# Editing a minibinder against the phosphodiesterase YaeI

The starting design is a 91-residue minibinder of three helices, set against a mostly loop-covered face of the bacterial phosphodiesterase YaeI. Every structure and outcome here is a computer prediction, untested by experiment.

The target sequence is MWESGWLEVNRREVKLDKPHALETPIKVLHLSDLHASKVVSLAYLRRALKMGLDLQPDLICVTGDFITWKYKRYAEYAEVLSQLSAAAPTFACLGNHDGGSWAEGKMKLGNGDSAEVRELLKTAKIQLLHNEHTTTTINGREINLVGVGDLWNRECEPKAAFDGIDTTRPTLLLSHNPDTKDELAAYPWQLMLSGHTHGGQLYLPGLGAPLAPVKNKKFVRGLHRLDTRWLHISKGVGSLHGVRFNCRPEVTLLTVA

The starting binder is DRERLARRLARMFQGFFDVAREVLADDDDDDDDDEITKKDAREMLKNLEKRAKKLFKNPRDFDPDSLDFLQFVDDAWDLLDLVAVFYAKRR

Here is the predicted structure of the unmutated complex.
Amino acid sequence: MWESGWLEVNRREVKLDKPHALETPIKVLHLSDLHASKVVSLAYLRRALKMGLDLQPDLICVTGDFITWKYKRYAEYAEVLSQLSAAAPTFACLGNHDGGSWAEGKMKLGNGDSAEVRELLKTAKIQLLHNEHTTTTINGREINLVGVGDLWNRECEPKAAFDGIDTTRPTLLLSHNPDTKDELAAYPWQLMLSGHTHGGQLYLPGLGAPLAPVKNKKFVRGLHRLDTRWLHISKGVGSLHGVRFNCRPEVTLLTVA
Amino acid sequence: DRERLARRLARMFQGFFDVAREVLADDDDDDDDDEITKKDAREMLKNLEKRAKKLFKNPRDFDPDSLDFLQFVDDAWDLLDLVAVFYAKRR
């Protein structure tokens, strides 16, 4: 009731414009902001990820913030995450909390680099896309997956990420911070997956969602049409229920055609 | 109405900081997890209080799109989650 009743399972449909439309739809599980920590237990994350896997995805994308602060239980965490790669091809980008110049800053209690999270992902057989792209085949169709580094860690390098990409393939872009959408508008992608915002976190009567950590408060959750392209912003998985208002944690299945 | 927003946010955060200070006040952070402790949370609170003072000092100059404010909000949310955990542990 509590645990299963608080995690949202959302299903959304994404129709790509020609020539990138998919004759056979691809089911993409979008997860984000797991935030393993004192606040978010691995037991909760194991259950939450299983709820997403019960949707039987063809492809899994995790858009960063695997941890909140310095973390120690990486062996158990890798075991929890390995259920994703055991079920479907799984790709990730890094978020601002996963290590780097922002995470190391005073009072953030994070790591100065992403080495521990990178090792976590390697152990869990999750393919990190850090300013690079790859191609995977789903239902006989080749698609591109691109990932960029985190905006707040000053690691977003889209020129490198898209270098040499075959623009005839449908292209999914993983970018933790949706504020990158403006810079990334110059590059050839059709669906961008982001997190970071936790759905706007708090709705204040008369003020809306002024506490969302993004420049444009319109882009804090859900599926958005951006001219000819799409942006999906996950509210994230790692949230303490009852602390957030109108911002339930979620796992989302995107049916992309 | 940037100025009005700044004043409302300042009051809201002050209320949050007051609650957080009360929840984090004693040193019976007795867990030997050695992850994030009440001492760590108190340091986060002090940092956020200092940043809030600067951000809201001149309401006419408040910029809700500034990087400093966006990062302040993200950090404040992390502290709120942590305070809730410590609150739930008290008896």

The binder's first helix leans on the target's Leu207 and Leu211, while its loop and second helix reach the target's Trp69, Lys72 and Leu109. The third helix makes most of the contacts, running from the target's Trp152 past His97 to Val39. Each round applies several replacements to the best design so far, the incumbent, and is compared with it. Replacements always refer to the binder.

1. What do D34Y, E35G, E43A and D78H do together? In the binder's loop, Asp34 touches the target's Lys72 and Glu35 skims its Ser37, Lys38 and Arg73. The binder's Glu43 rests on the target's Met107, and Asp78 meets its Trp69 and hydrogen-bonds to its His97. The variant comes out ahead in the prediction and becomes the incumbent. The new Tyr34 spreads over the target's Ser37, Lys38, Tyr71 and Arg73, hydrogen-bonding to the last. The new His78 keeps the old contacts and adds the target's His35 and Thr68. Gly35 and Ala43 touch little or nothing, so the two rings, covering more surface, are a plausible but unproven source of the gain.

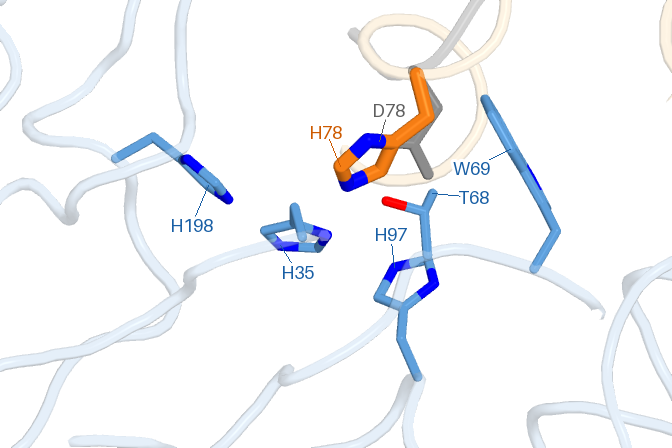
D78H is shown with the old side chain in gray, the new one in orange, and the target's His35, Thr68, Trp69, His97 and His198 in blue. Only one of the repeated predictions is pictured each time, with dashes for its possible hydrogen bonds; the text follows the consensus of the predictions, so the two can differ.

2. How does the binder take D40N, L67I and D81I? The outgoing Asp40, Leu67 and Asp81 lie against the target's Leu109, Trp152 and Val39, respectively. The prediction puts this version far behind, and it is dropped. The pose shifts: Ile67 now meets the target's Leu151, Ile81 meets its His241, and the binder's Leu9 and Met12 leave the target's Leu211. Removing two negative charges beside a surface rich in lysine and arginine may have unsettled the fit.

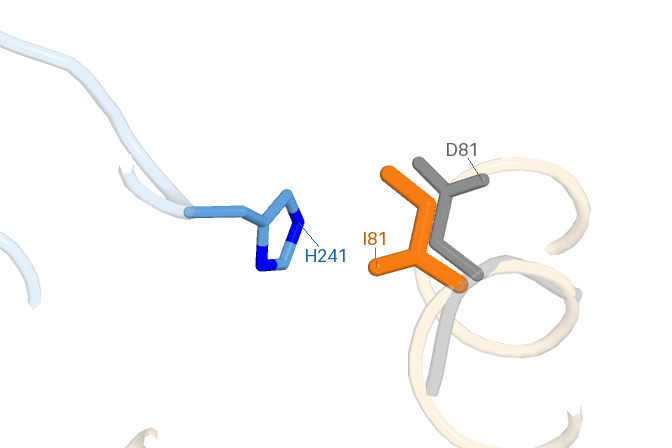
D81I appears beside the target's His241, with the old binder laid onto the new pose.

3. What follows from W77S and V85Y, both in the third helix? The binder's Trp77 presses on the target's Gln201, Leu202, Leu211 and Val243, and Val85 touches its Lys38 and Val39. This pair comes out ahead, and both replacements are carried forward. Ser77 hydrogen-bonds to the target's Gln201, while Tyr85 keeps the valine's partners. Elsewhere, the binder's Phe13 reaches the target's Leu202, and the backbone at Ile36 bonds to its Lys38. Shedding the bulky tryptophan may let the binder settle more comfortably.

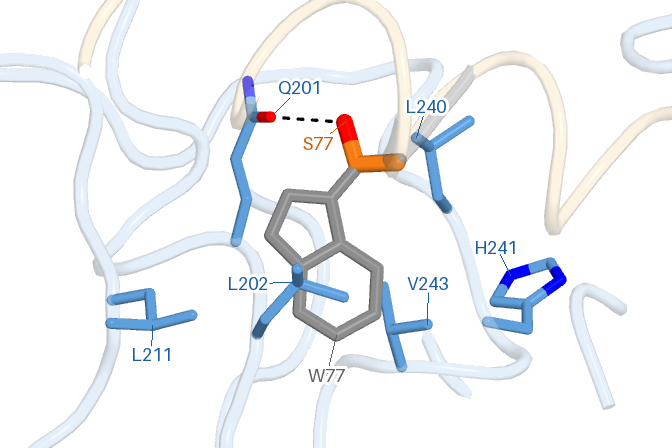
W77S is drawn among the target's Gln201, Leu202, Leu211, Leu240, His241 and Val243.

4. Does rearranging the aromatic rings with Y34F, L67F and F69L matter? The binder's Tyr34 has its hydrogen bond to the target's Arg73, Leu67 touches the target's Trp152, and Phe69 touches its Leu211. The result is about level, so the incumbent stays. Phe34 covers the same patch without the hydrogen bond, Phe67 remains on the target's tryptophan, and Leu69 finds no lasting partner. At position 34, the ring seems to count for more than the hydroxyl.

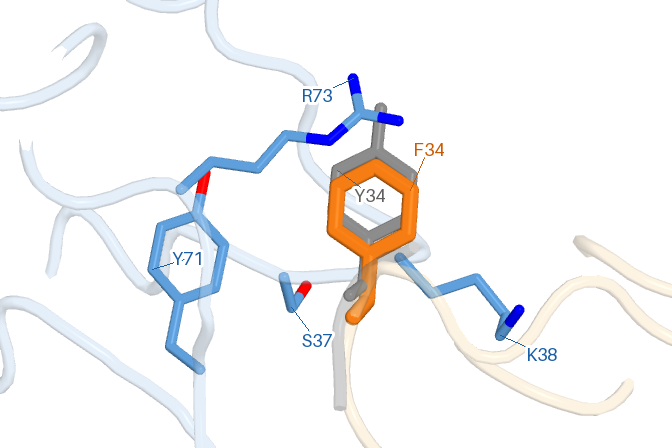
Y34F sits against the target's Ser37, Lys38, Tyr71 and Arg73.

5. What if Y34F is combined with R8D, I36Y and D81Y? Besides Tyr34's patch, this involves the binder's Arg8, bonded to the backbone of the target's Gly206. It also takes Ile36 from the target's Lys38 and Trp69, and Asp81 from its Val39. The design falls far behind and is discarded. It cannot be placed reliably on the target, so there are no new contacts to read. Since Y34F was tolerated in round 4, suspicion falls on the charge reversal or the two bulky tyrosines.

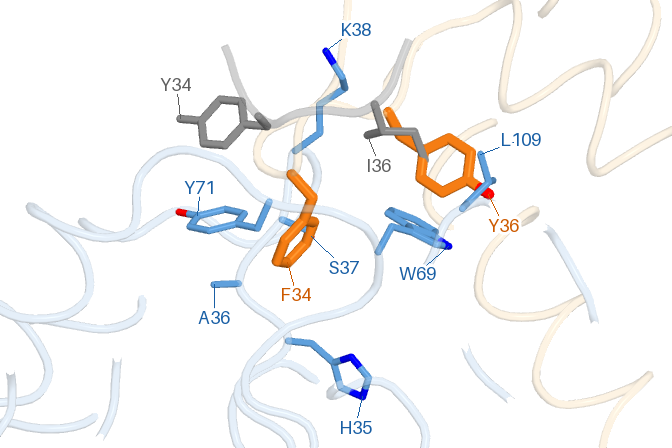
Y34F and I36Y are laid onto the earlier design's pose, near the target's Ser37, Lys38, Trp69 and Tyr71.

6. How do D74R, L80M, Y85D and F86W fare along the third helix? The binder's Asp74 hydrogen-bonds to the target's His97 and lies against its Trp152 and Pro213. The outgoing Leu80 touches the target's Val243, Tyr85 covers its Lys38 and Val39, and Phe86 only brushes that lysine. In the prediction this set lands far behind, leaving the incumbent in place. No trustworthy pose emerges. A long, positive arginine is probably a poor substitute for a short hydrogen-bond acceptor at 74, though the other replacements may contribute.

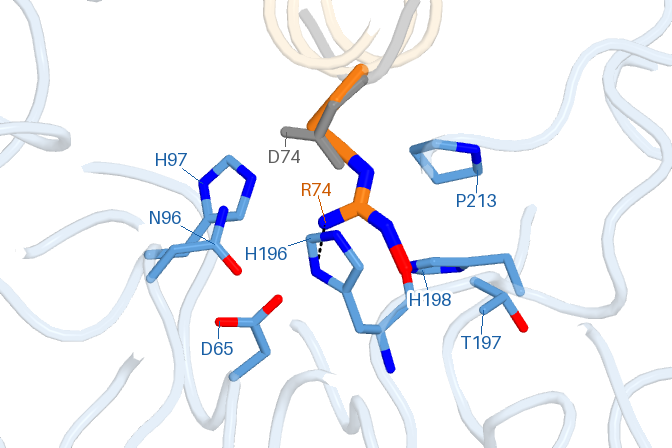
D74R is shown with the target's Asp65, Asn96, His97, His196, Thr197, His198 and Pro213.

7. What comes of D32P with L70I? The binder's Asp32 holds the target's Lys72 by a salt bridge and a backbone hydrogen bond. Its Leu70 nestles among the target's Trp152, Pro213, Val214 and Lys215. The variant comes out far behind and is not kept. Pro32, with neither a charge nor a backbone NH, loses both links. Ile70 retains its neighbours, but the binder's Leu67 and Gln71 lose the target's Trp152 and Trp102. Either the loosened loop or isoleucine's branching close to the helix backbone could be responsible.

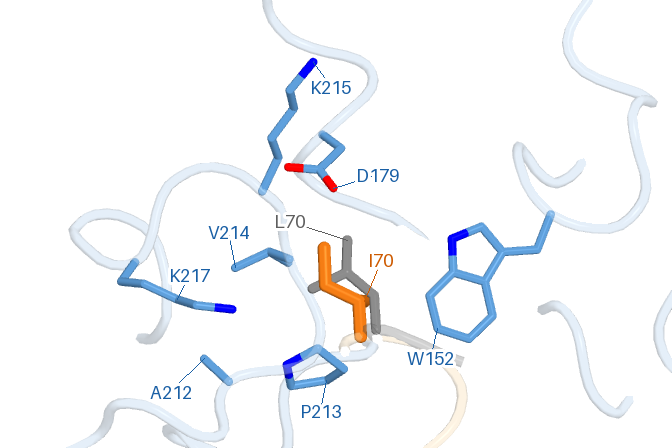
L70I lies near the target's Trp152, Pro213, Val214 and Lys215.

8. Where do I36V, N47D and L67E leave the design? The binder's Ile36 sits on the target's Lys38 and Trp69, Asn47 grazes its Lys106 and Met107, and Leu67 rests on its Trp152. They put it ahead in the prediction, and all three pass into the new incumbent. Val36 preserves the old contacts and Asp47 remains peripheral. Glu67 still lies on the tryptophan and adds a salt bridge to the target's Arg154. The binder's Asp40 also pairs with the target's Lys70, and Asp74 bonds to its Asn96, although Ser77 and His78 lose their hydrogen bonds. Better charge pairing is a likely explanation.

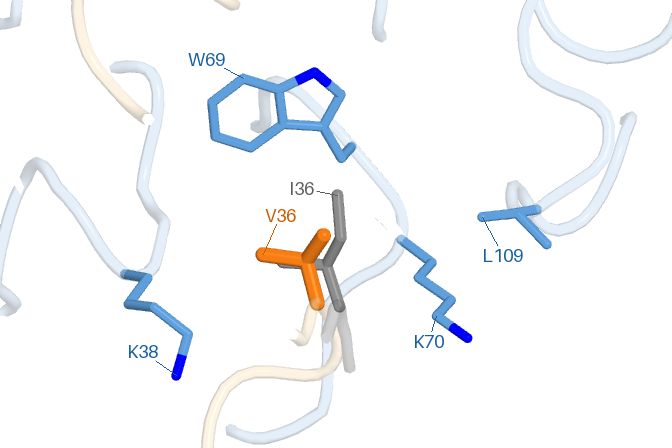
I36V is pictured with the target's Lys38, Trp69, Lys70 and Leu109.

9. What is the effect of D31W, R51E, E67M and F86H? The binder's Asp31 has a salt bridge and a backbone bond to the target's Lys38, which Phe86 also touches. Its Arg51 skims the target's Trp102, and Glu67 engages Trp152 and Arg154 there. This combination finishes far behind the incumbent and is set aside. Trp31 and Glu51 make no stable contact, His86 hardly reaches the lysine, and Met67 keeps only the tryptophan. The loss of two salt bridges probably matters, and the first helix also gives up some of its packing.

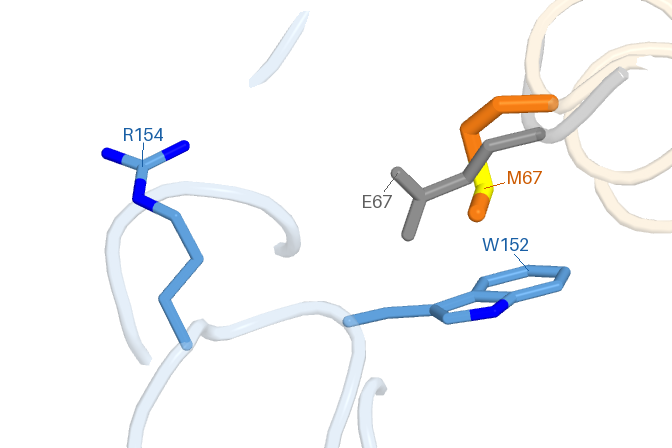
E67M is seen beside the target's Trp152 and Arg154.

10. How does the third helix respond to E67W, S77H, H78R and L82M? Along with Glu67's salt bridge, these alter the binder's Ser77, now against the target's His241. They also replace His78, among the target's His35, Thr68, Trp69 and His97, and Leu82, on its Val39 and Trp69. The outcome is far behind, and nothing is carried forward. The prediction offers no dependable arrangement of the two proteins. Longer side chains at 77 and 78 may crowd the centre of the interface, but no single cause can be picked out.

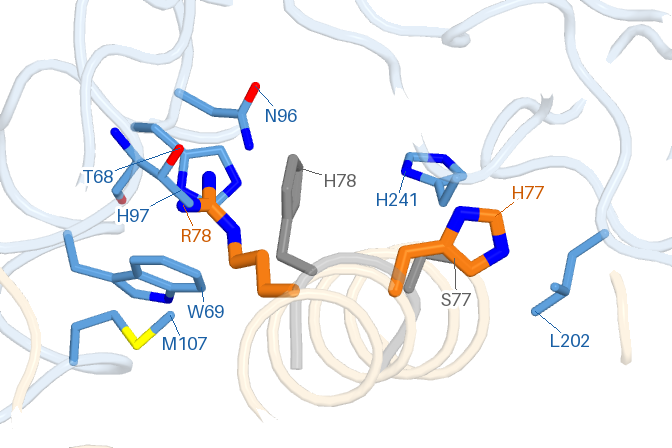
H78R and S77H are laid onto the earlier design's pose, near the target's Trp69, His97, Leu202 and His241.

11. What happens with D32Q, Y34E and D47Q? The binder's Asp32 pairs with the target's Lys72, Tyr34 covers its Ser37, Lys38 and Arg73, and Asp47 just reaches its Lys106. The variant comes out behind, so the incumbent holds. Glu34 forms a salt bridge with the target's Arg73 but lacks the ring's broad contact. Gln32 lets go of the target, Gln47 stays marginal, and the binder's Asp31 loses its salt bridge. One new charge pair apparently cannot make up for the loop's weaker seating.

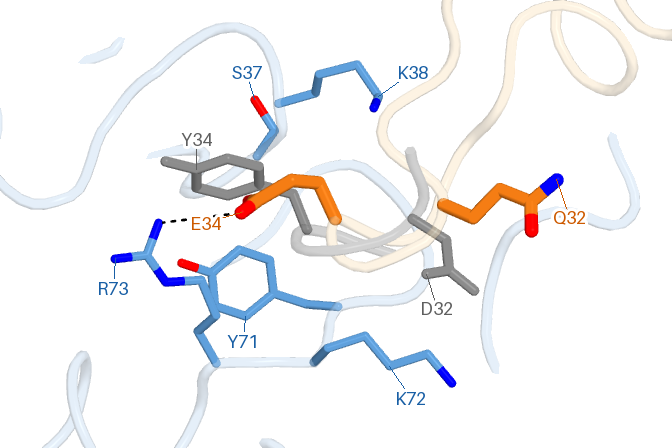
Y34E and D32Q are shown with the target's Ser37, Lys38, Tyr71, Lys72 and Arg73.

12. Do K50R, D68S and R90S make a difference? None of the outgoing Lys50, Asp68 and Arg90 touches the target consistently. The prediction is essentially unchanged, and the incumbent is retained. The new residues make no regular contact either, which probably explains their small influence.

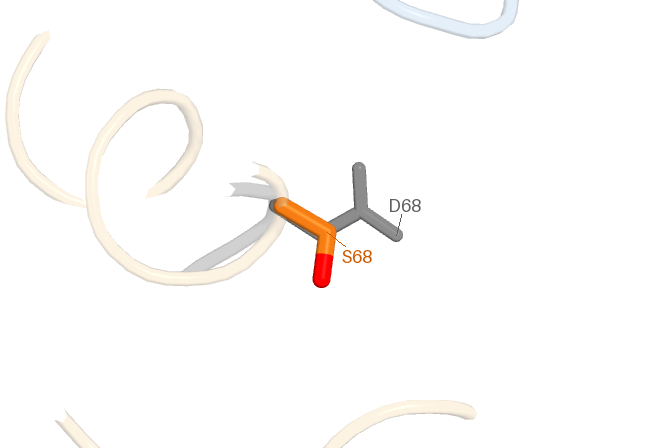
D68S is shown with no target residue close enough to draw.

13. What about the chemically conservative F13L, D74E and D81N? The binder's Phe13 lies on the target's Leu204 and Leu211. Its Asp74 hydrogen-bonds to the target's Asn96 and His97, and Asp81 to the target's His241. The design comes out far behind and is rejected. The pose moves, Leu13 loses contact, Glu74 keeps only the bond to His97, and Asn81 touches His241 without bonding. The binder's Asp31 and Asp32 lose links as well. Exact reach and charge seem to matter here, since even close relatives do not reproduce the contacts.

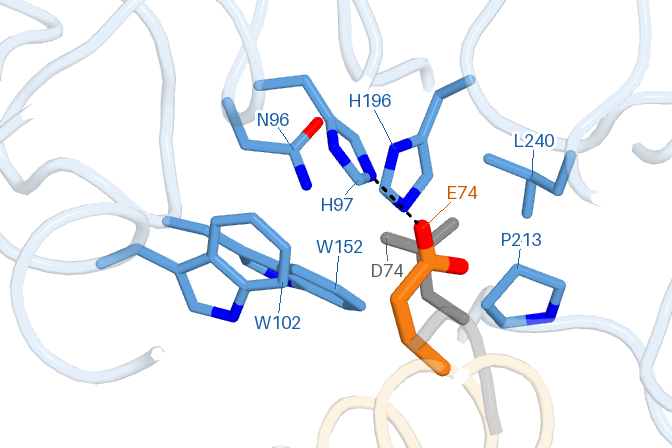
D74E is drawn near the target's Asn96, His97, Trp102 and Trp152.

14. How does L70I work alongside S77R and L80Y? The binder's Leu70 occupies its niche by the target's Trp152 and Val214, Ser77 touches the target's His241, and Leu80 skims its Leu202 and Arg244. These leave the variant far behind in the prediction, and it goes no further. Arg77 bonds to the backbone of the target's Thr197, and Tyr80 reaches its Leu204 and His241. However, Ile70 loses the target's Val214, and the binder's Asp40 loses its salt bridge. The larger side chains may win local contacts at the expense of the overall fit.

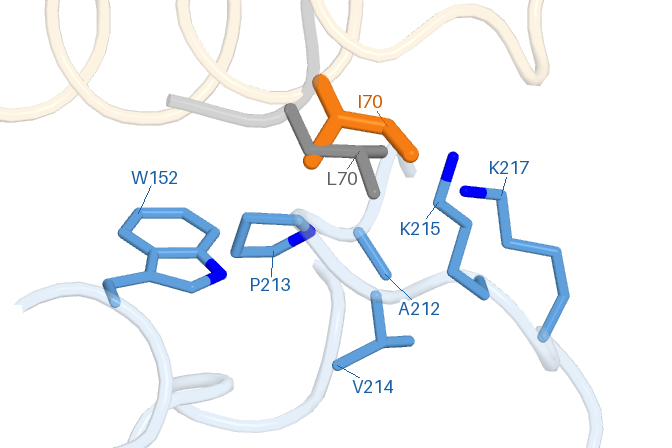
L70I appears with the target's Trp152, Ala212, Pro213, Val214, Lys215 and Lys217.

15. What do K50R and S77W bring? The binder's Lys50 has no regular partner, and Ser77 rests against the target's His241. The pair comes out far behind, and the incumbent stands. Arg50 remains out of contact. Trp77 meets the target's Gln201, Leu211 and Arg244, while the binder's Leu9 loses the target's Leu207 and Met12 loses its Leu204 and Gly206. K50R was tolerated in round 12, so the tryptophan is the likely cause, perhaps by displacing the first helix.

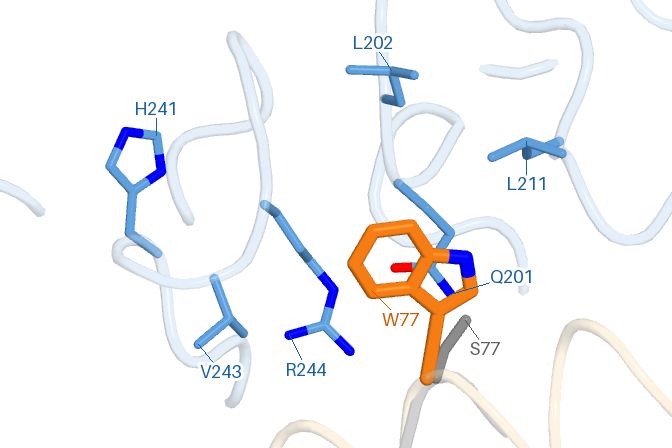
S77W is shown among the target's Gln201, Leu202, Leu211, His241, Val243 and Arg244.

The best design overall is the one from round 8, which carries D34Y, E35G, I36V, E43A, N47D, L67E, W77S, D78H and V85Y. It comes out far ahead of the start, with a confidently predicted interface.

Its sequence is DRERLARRLARMFQGFFDVAREVLADDDDDDDDYGVTKKDARAMLKDLEKRAKKLFKNPRDFDPDSEDFLQFVDDASHLLDLVAYFYAKRR

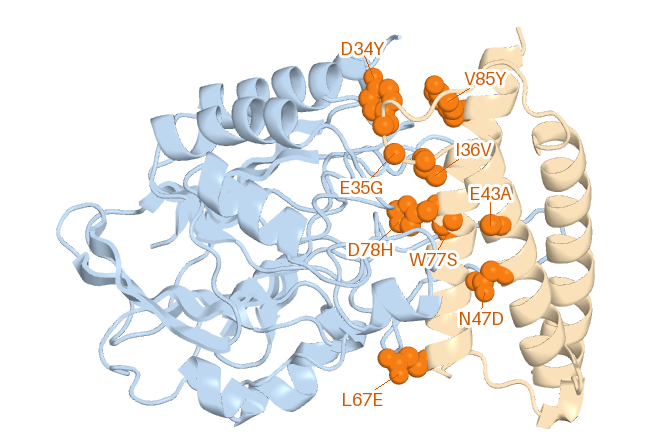
The whole final complex shows the target in pale blue, the binder in pale orange, and side chains that differ from the start as orange spheres.

What does YaeI want from a binder? Because replacements came in groups, the lessons for single positions are inferences. Along the third helix, the predictions favor Glu67 beside the target's Trp152 and Arg154, and Leu70 in the neighbouring niche. They favor short acids at 74 and 81, bonding to the target's Asn96, His97 and His241, with a small serine at 77 and histidine at 78. The binder's Leu82 and Tyr85 cover the target's Val39.

In the loop, the predictions favor Asp31 and Asp32 against the target's Lys38 and Lys72, an aromatic ring at 34, and a compact hydrophobic residue at 36. The binder's nearby Asp40 pairs with the target's Lys70. On the first helix, Leu9, Met12 and Phe13 supply nonpolar contact with the target's stretch from Leu204 to Leu211.

The predictions argue against bulk at 77, against removing or lengthening those acids, and, less clearly, against isoleucine at 70. Binder positions 50, 68 and 90 appear to leave room for variation.